The starting design is a nanobody of 120 residues directed at the mitochondrial acyl carrier protein of Saccharomyces cerevisiae. The prediction cannot place it on that target with confidence, so we begin without a trustworthy picture of how it sits. All structures and binding changes described here are computed, not observed in an experiment.

Target sequence: SANLSKDQVSQRVIDVIKAFDKNSPNIANKQISSDTQFHKDLGLDSLDTVELLVAIEEEFDIEIPDKVADELRSVGETVDYIASNPDAN

Starting nanobody: QLQLQESGPGLVKPSETLSLTCTVSGGSVSSSRYLWSWIRQPPGKGLEWIGHIDHSGSTNYNPSLKNRVTISVDTSKNQFSLKLSSVTAADTAVYYCARGVLYTGRILSRGQGTLVTVSS

Residues are numbered sequentially along each chain, not by an antibody scheme. Every mutation is in the binder, and each step is built on and compared with the best design so far, which we call the reference.

We first take serine 31 to valine and arginine 33 to phenylalanine in CDR1, with threonine 104 to arginine in CDR3: predicted binding worsens. CDR1 becomes greasier, and a positive charge moves from one loop to the other. Neither design has a dependable placement, so contacts cannot explain the loss. The start remains the reference.

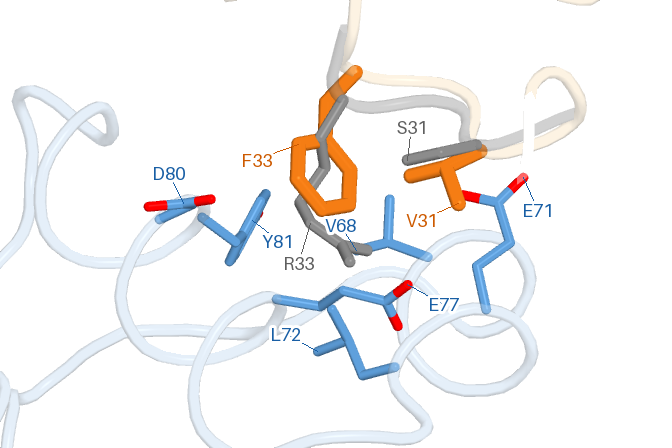
Arginine 33 to phenylalanine and serine 31 to valine, with old side chains in gray, new ones in orange, and target residues, including Val68, Glu71, Leu72 and Tyr81, in blue. These views use one predicted model apiece and draw its polar contacts as dashes; only those that persist from model to model count as bonds in the text.

According to the prediction, serine 32 to phenylalanine in CDR1 and leucine 108 to phenylalanine in CDR3 make the binder worse at holding the target. Both add aromatic bulk, but with the placement still uncertain we cannot say what either ring meets.

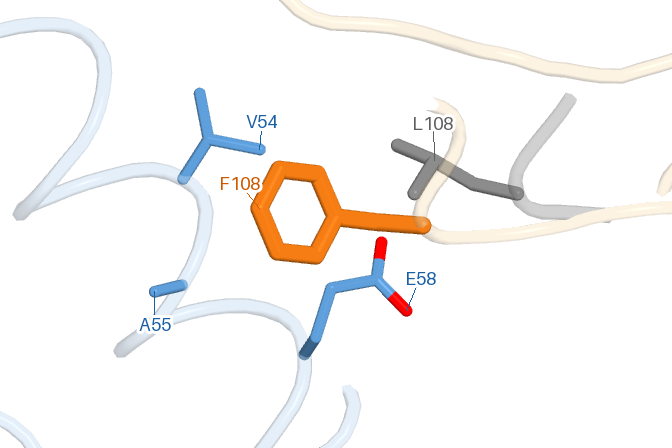
Leucine 108 to phenylalanine, with target Val54, Ala55 and Glu58.

Serine 28 to lysine and serine 32 to asparagine in CDR1, with leucine 108 to tyrosine in CDR3, appear to impair modelled binding. Again there are no reliable contacts. A ring at 108 has now accompanied two losses, though never as the only mutation.

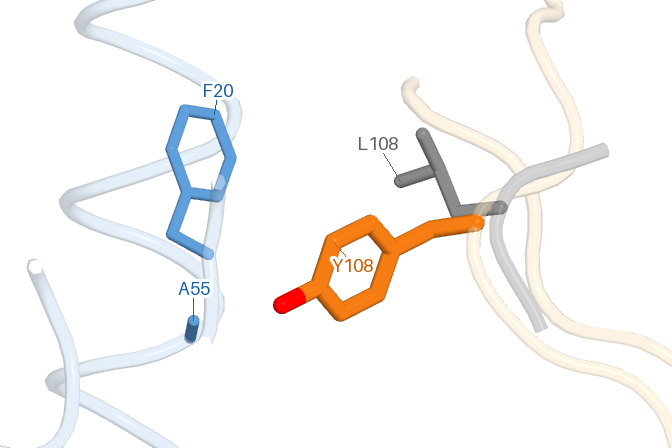
Leucine 108 to tyrosine, with target Phe20 and Ala55.

Consider serine 28 to proline in CDR1 and valine 101 to serine in CDR3. Relative to the reference, predicted affinity is lowered. Proline restricts the backbone and serine gives up a small hydrophobic surface, but the complex is too uncertain to show which matters.

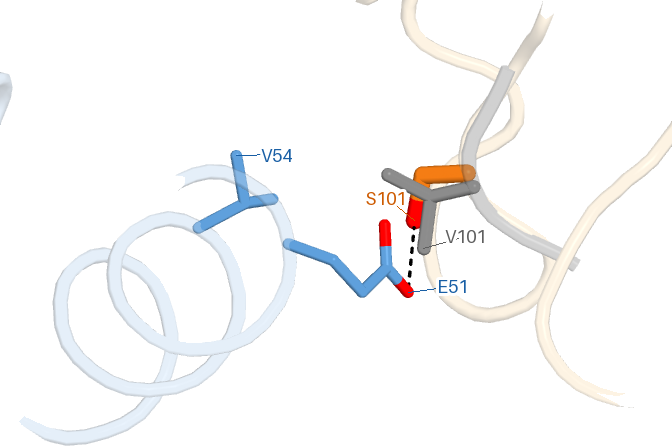
Valine 101 to serine, with target Glu51 and Val54.

With glycine 27 to asparagine and tyrosine 34 to lysine, both in CDR1, the nanobody is expected to bind more loosely. The loop loses a flexible residue and exchanges a ring for a positive charge. No convincing arrangement emerges to explain the result.

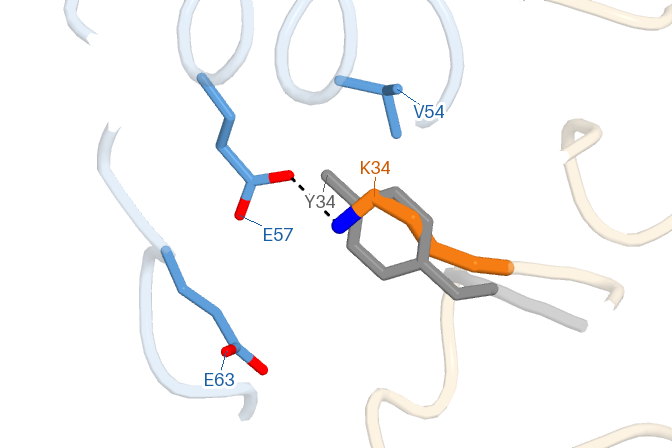
Tyrosine 34 to lysine, with target Val54, Glu57 and Glu63.

On this prediction, serine 30 to lysine in CDR1 and tyrosine 103 to valine in CDR3 would leave binding about the same. This variant can be placed: its Lys30 grazes target Asp66, and its Val103 rests against target Leu47. Valine against leucine is a reasonable hydrophobic pairing, yet a plausible contact need not bring an overall gain. We keep the starting design.

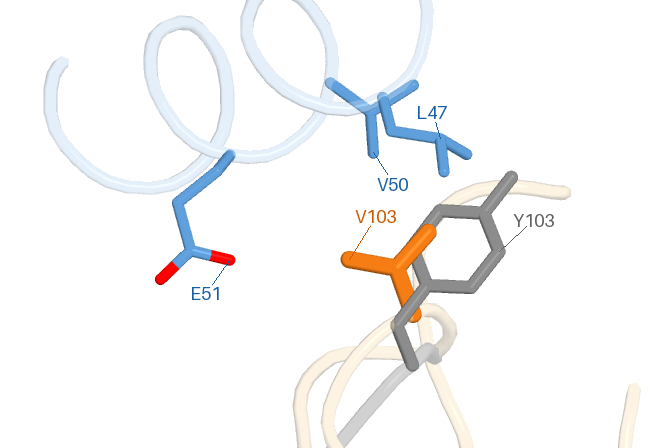
Tyrosine 103 to valine, with target Leu47, Val50 and Glu51.

Next come glycine 27 to aspartate and serine 32 to leucine in CDR1, with valine 101 to threonine in CDR3: computed binding worsens. An extra negative charge may be unwelcome near so acidic a target, although without a secure placement this is only an inference from sequence.

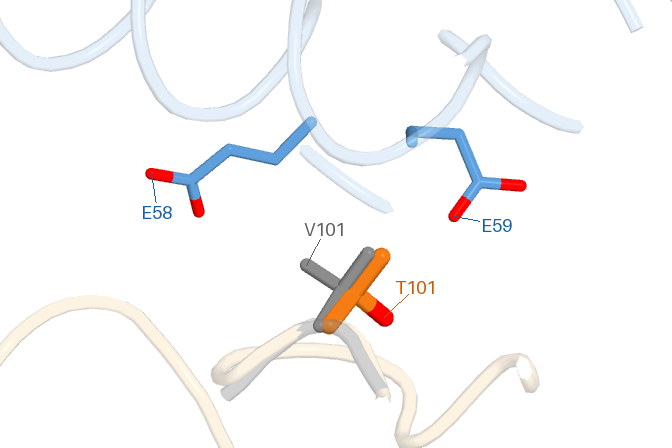
Valine 101 to threonine, with target Glu58 and Glu59.

The prediction is that arginine 33 to lysine in CDR1 and tyrosine 103 to tryptophan in CDR3 loosen the binder's hold. Both look conservative, keeping a charge and an aromatic side chain respectively. Lysine, however, lacks arginine's broad hydrogen-bonding head, and tryptophan is bulkier than tyrosine. We have no trustworthy contacts to test either idea.

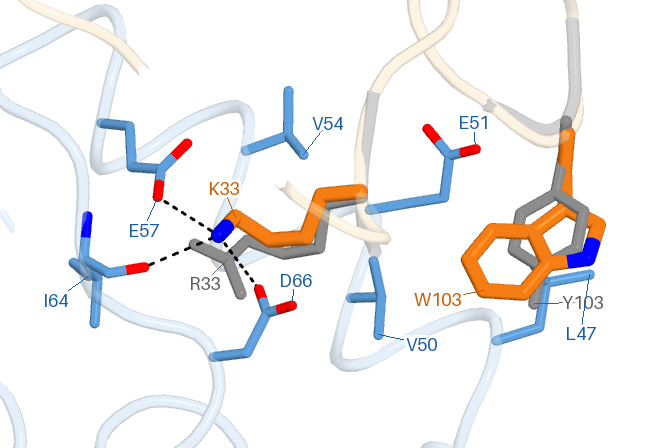
Arginine 33 to lysine and tyrosine 103 to tryptophan, with target residues including Leu47, Val50, Glu57 and Asp66.

Arginine 33 to tyrosine and tyrosine 34 to isoleucine appear, in the calculation, to impair binding. These CDR1 neighbours lose a positive charge and become more hydrophobic. Their position on the target is unresolved, so the cause stays open and the reference is unchanged.

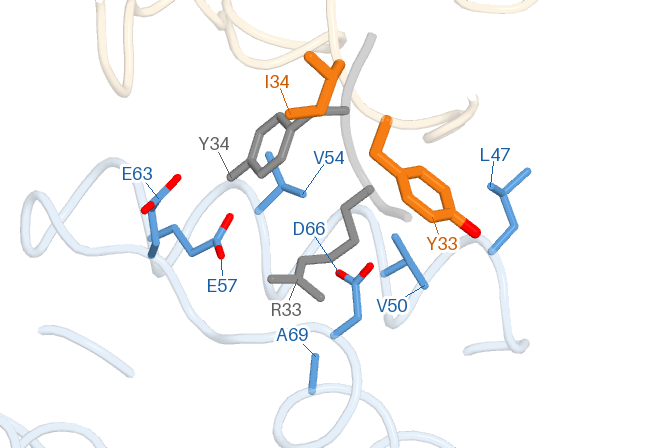
Arginine 33 to tyrosine and tyrosine 34 to isoleucine, with target residues including Val50, Val54, Glu57 and Asp66.

Now consider serine 32 to arginine and tryptophan 36 to asparagine in CDR1. Predicted affinity is raised, and this design becomes the reference. The binder now has a credible placement, in which Arg32 lies against target Asp66, makes a backbone hydrogen bond to it, and forms salt bridges with target Asp66 and Asp70. Binder Asn36 makes no lasting contact. Charge pairing is the natural explanation, but an indirect contribution from position 36 cannot be excluded.

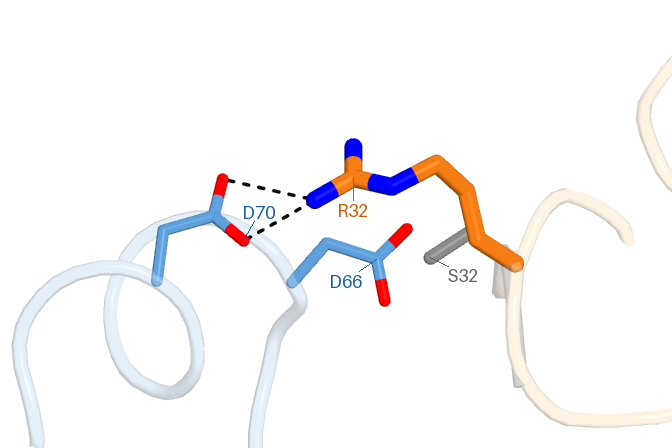
Serine 32 to arginine, with target Asp66 and Asp70.

With arginine 32 to leucine in CDR1 and tyrosine 103 to asparagine in CDR3, the nanobody is predicted to bind far more loosely. Leucine cannot replace the salt bridges to target Asp66 and Asp70, and asparagine is a poor substitute for the ring that lay against target Leu47. The placement becomes uncertain again, and either loss could be responsible.

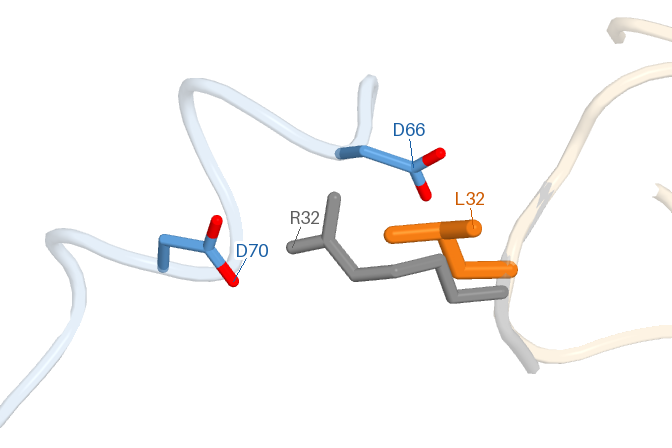
Arginine 32 to leucine, with target Asp66 and Asp70.

As modelled, arginine 33 to alanine and tyrosine 34 to proline in CDR1 would make binding much weaker. In the reference, Arg33 lies across target Val50 and Val54, forms salt bridges with Glu57 and Asp66, and hydrogen bonds to the backbone of Ile64. Binder Tyr34 contacts target Val54, Glu57 and Glu63, with a hydrogen bond to Glu57. The replacements offer neither the reach nor the polar groups, and proline may also distort the loop, which could explain why the variant finds no clear position.

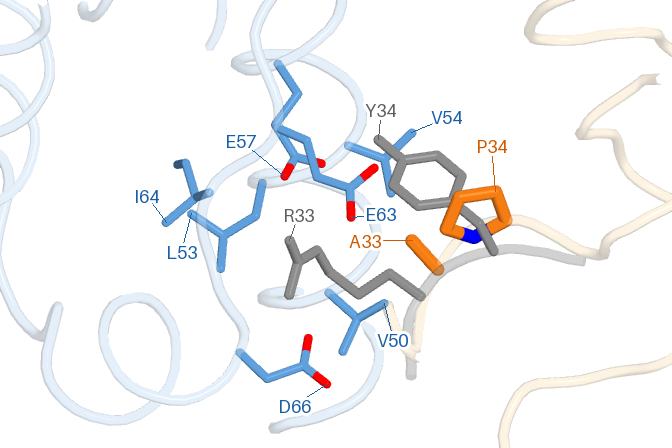
Arginine 33 to alanine and tyrosine 34 to proline, with target residues including Val54, Glu57, Glu63, Ile64 and Asp66.

This step takes arginine 32 to serine and asparagine 36 to tryptophan, restoring the original CDR1, and adds threonine 104 to serine in CDR3: predicted binding worsens. Binder Ser32 still hydrogen bonds to target Asp66, but the salt bridges at this position are gone. Binder Trp36 has no steady partner, and Ser104 only brushes target Glu51. Elsewhere, binder Tyr34 leaves target Glu63, and binder Arg106 loses its salt bridge to target Glu58. Reduced charge pairing is a plausible cause.

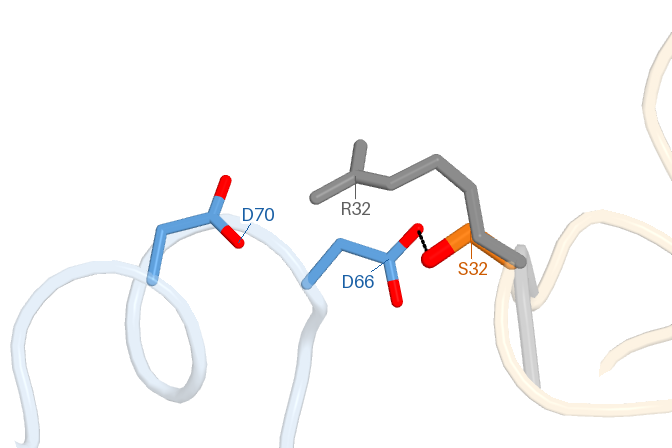
Arginine 32 to serine, with target Asp66 and Asp70.

According to the calculation, arginine 33 to tyrosine and tyrosine 34 to lysine in CDR1, with arginine 99 to glutamine in CDR3, make the binder far worse at holding the target. They remove the charges that paired position 33 with target Glu57 and Asp66, and position 99 with target Glu63. The new lysine apparently cannot compensate, and the binder is no longer reliably placed.

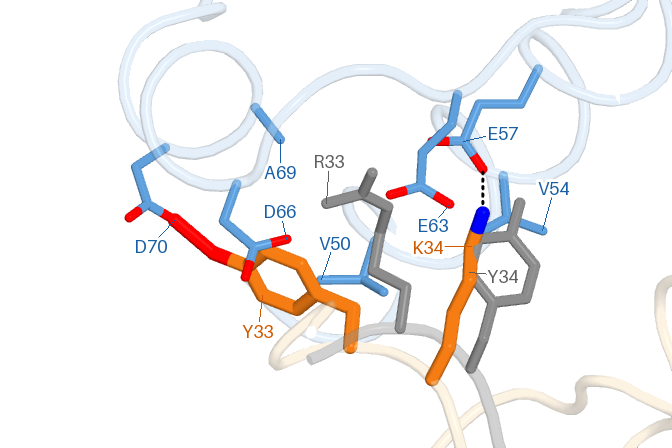
Arginine 33 to tyrosine and tyrosine 34 to lysine, with target residues including Val54, Glu57, Glu63 and Asp66.

Serine 30 to asparagine, serine 31 to arginine and tyrosine 34 to arginine, all in CDR1, appear to improve predicted binding greatly. This is our new reference. Where binder Ser31 only skimmed the surface, Arg31 lies against target Asp61 and Glu63, forming a salt bridge with Asp61 and a hydrogen bond to its backbone. Binder Arg34 keeps the tyrosine's contact with target Val54, forms salt bridges with Glu57 and Glu58, and hydrogen bonds to the backbone of Ile62. Binder Asn30 just reaches target Glu63.

The nanobody also shifts. Its Arg32 transfers its packing and backbone hydrogen bond from target Asp66 to Glu63 and gains a salt bridge there, while its Ser28 loses a backbone hydrogen bond to that glutamate. Arginine probably suits this surface because its long stem can pack while its tip engages acids and backbone carbonyls. The gain nevertheless belongs to the three mutations together.

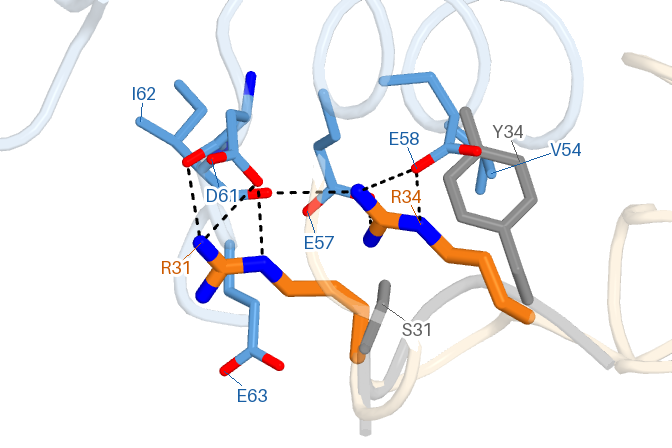
Tyrosine 34 to arginine and serine 31 to arginine, with target Val54, Glu57, Glu58, Asp61, Ile62 and Glu63.

Take serine 28 to proline in CDR1 and threonine 104 to serine in CDR3. Against the reference, computed affinity is lowered. Position 28 hardly meets target Asp61 with either residue. Binder Ser104 keeps the hydrogen bond to target Glu51 but, lacking threonine's methyl group, loses the packing against Leu47 and Glu51. Binder Arg31 and Arg34 also lose their hydrogen bonds to the target backbone, and Arg99 its packing against target Glu58, although Arg32 gains a salt bridge to target Asp66. Either the missing methyl or a stiffened CDR1 could be the cause.

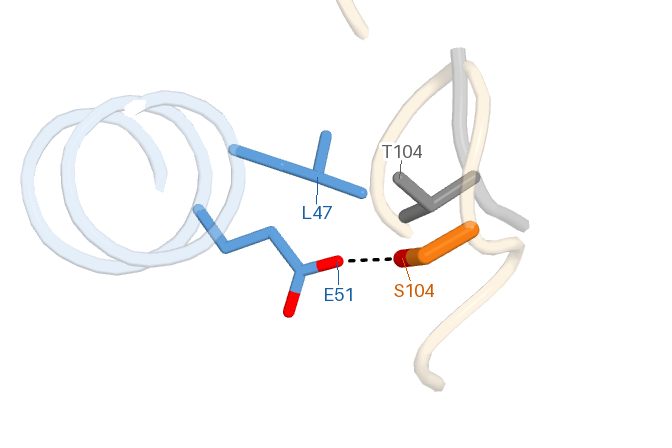
Threonine 104 to serine, with target Leu47 and Glu51.

With histidine 55 to tyrosine in CDR2 and tyrosine 103 to valine in CDR3, the nanobody is expected to bind more tightly, and both mutations are carried forward. Binder position 55 has no persistent target contact before or after. Binder Val103 lightly touches target Leu47 and Val50, whereas the reference's tyrosine had no steady partner. Such faint contacts do not really explain the gain, and the same valine was part of an earlier neutral step.

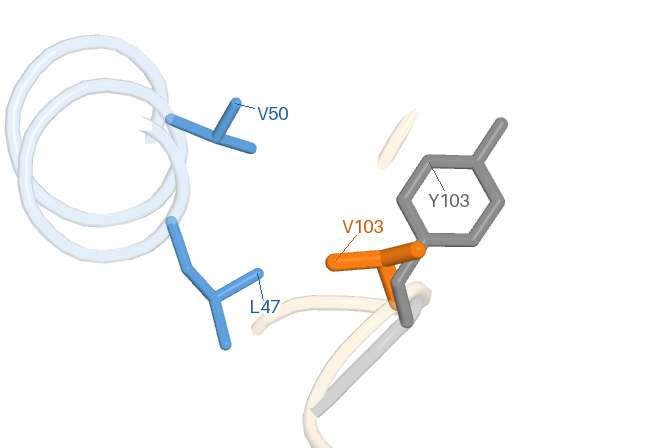
Tyrosine 103 to valine, with target Leu47 and Val50.

On this prediction, arginine 32 to phenylalanine in CDR1, with threonine 104 to proline and arginine 106 to histidine in CDR3, would make binding much weaker. In the reference, Arg32 holds target Glu63, and Thr104 meets target Leu47 and Glu51. Binder Arg106 lies against target Phe20, hydrogen bonds to its backbone and forms a salt bridge with Glu51. Proline has no hydroxyl, histidine is shorter and mostly neutral, and phenylalanine offers an acid little. Disturbing both loops at once may be why a dependable placement is lost.

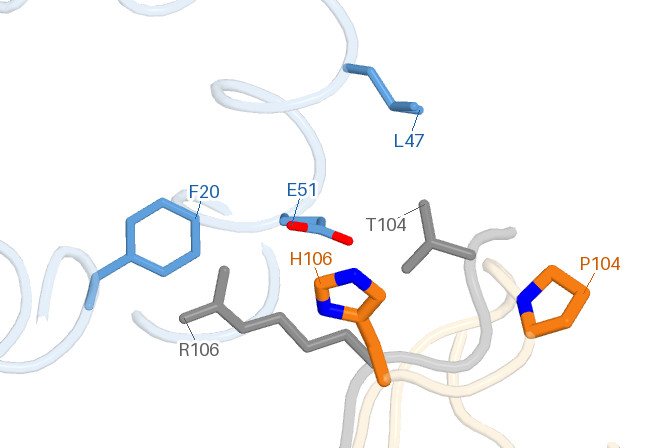
Arginine 106 to histidine and threonine 104 to proline, with target Phe20, Leu47 and Glu51.

We turn to arginine 106 to glutamate and leucine 108 to isoleucine in CDR3: predicted binding worsens sharply. Binder Glu106 puts a negative charge close to target Glu51, so a salt bridge likely becomes a repulsion. Binder Leu108 sat against target Val54 and Ala55, whereas the differently branched isoleucine only grazes Val54 and Glu58. Binder Arg34 and Arg99 also lose packing against target Glu58, and Arg34 its hydrogen bond to the target's Ile62 backbone. Charge reversal is the obvious suspect, but it is not tested alone.

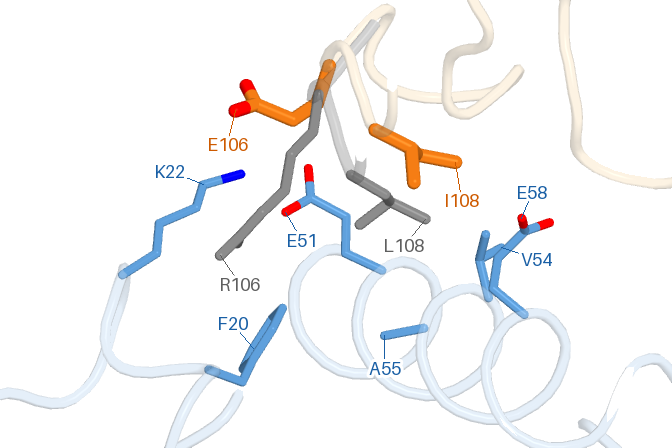
Arginine 106 to glutamate and leucine 108 to isoleucine, with target residues including Phe20, Glu51, Val54, Ala55 and Glu58.

The best design overall is therefore the reference carrying Asn30, Arg31, Arg32, Arg34, Asn36, Tyr55 and Val103. It is predicted to bind far better than the start, with moderate confidence in the modelled interface.

Final nanobody: QLQLQESGPGLVKPSETLSLTCTVSGGSVNRRRRLNSWIRQPPGKGLEWIGHIDYSGSTNYNPSLKNRVTISVDTSKNQFSLKLSSVTAADTAVYYCARGVLVTGRILSRGQGTLVTVSS

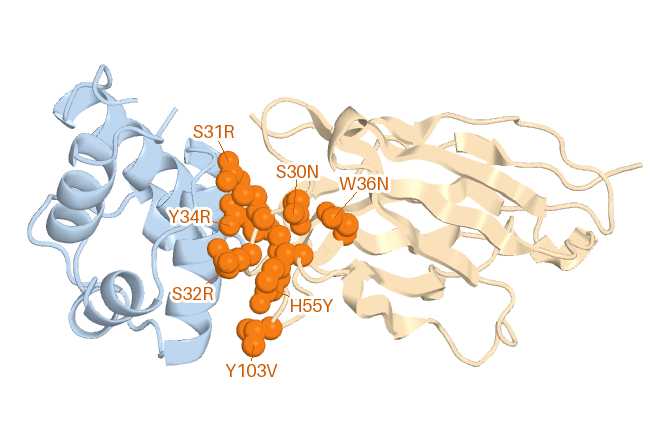
The whole final complex, with the target in pale blue, the binder in pale orange, and side chains that differ from the start as orange spheres.

What does this target want? The predictions favor a binder that answers an acidic surface with long, positively charged side chains while covering the hydrophobic residues between the acids. In CDR1 that means a run of arginines: Arg31 for target Asp61, Arg32 for Glu63, Arg33 for Glu57 and Asp66, and Arg34 for Glu57 and Glu58. Those at 31, 33 and 34 also hydrogen bond to the target's loop backbone, and the last two cover its Val54, so charge is probably only part of their value.

In CDR3, the favored design pairs Arg99 with target Glu58, and Arg106 with target Glu51 and Phe20. Aliphatic side chains fill in, with Val101 against target Glu51 and Val54, and Leu108 against target Val54 and Ala55. Binder Thr104 supplies both packing against target Leu47 and a hydrogen bond to Glu51.

Because the mutations always come in groups, these preferences remain inferences. With that caution, the predictions argue against replacing the interface arginines, placing an acid beside target Glu51, introducing proline into the contacting loops, or reshaping the binder's side chains at 101, 104 and 108, even by substitutions that look conservative.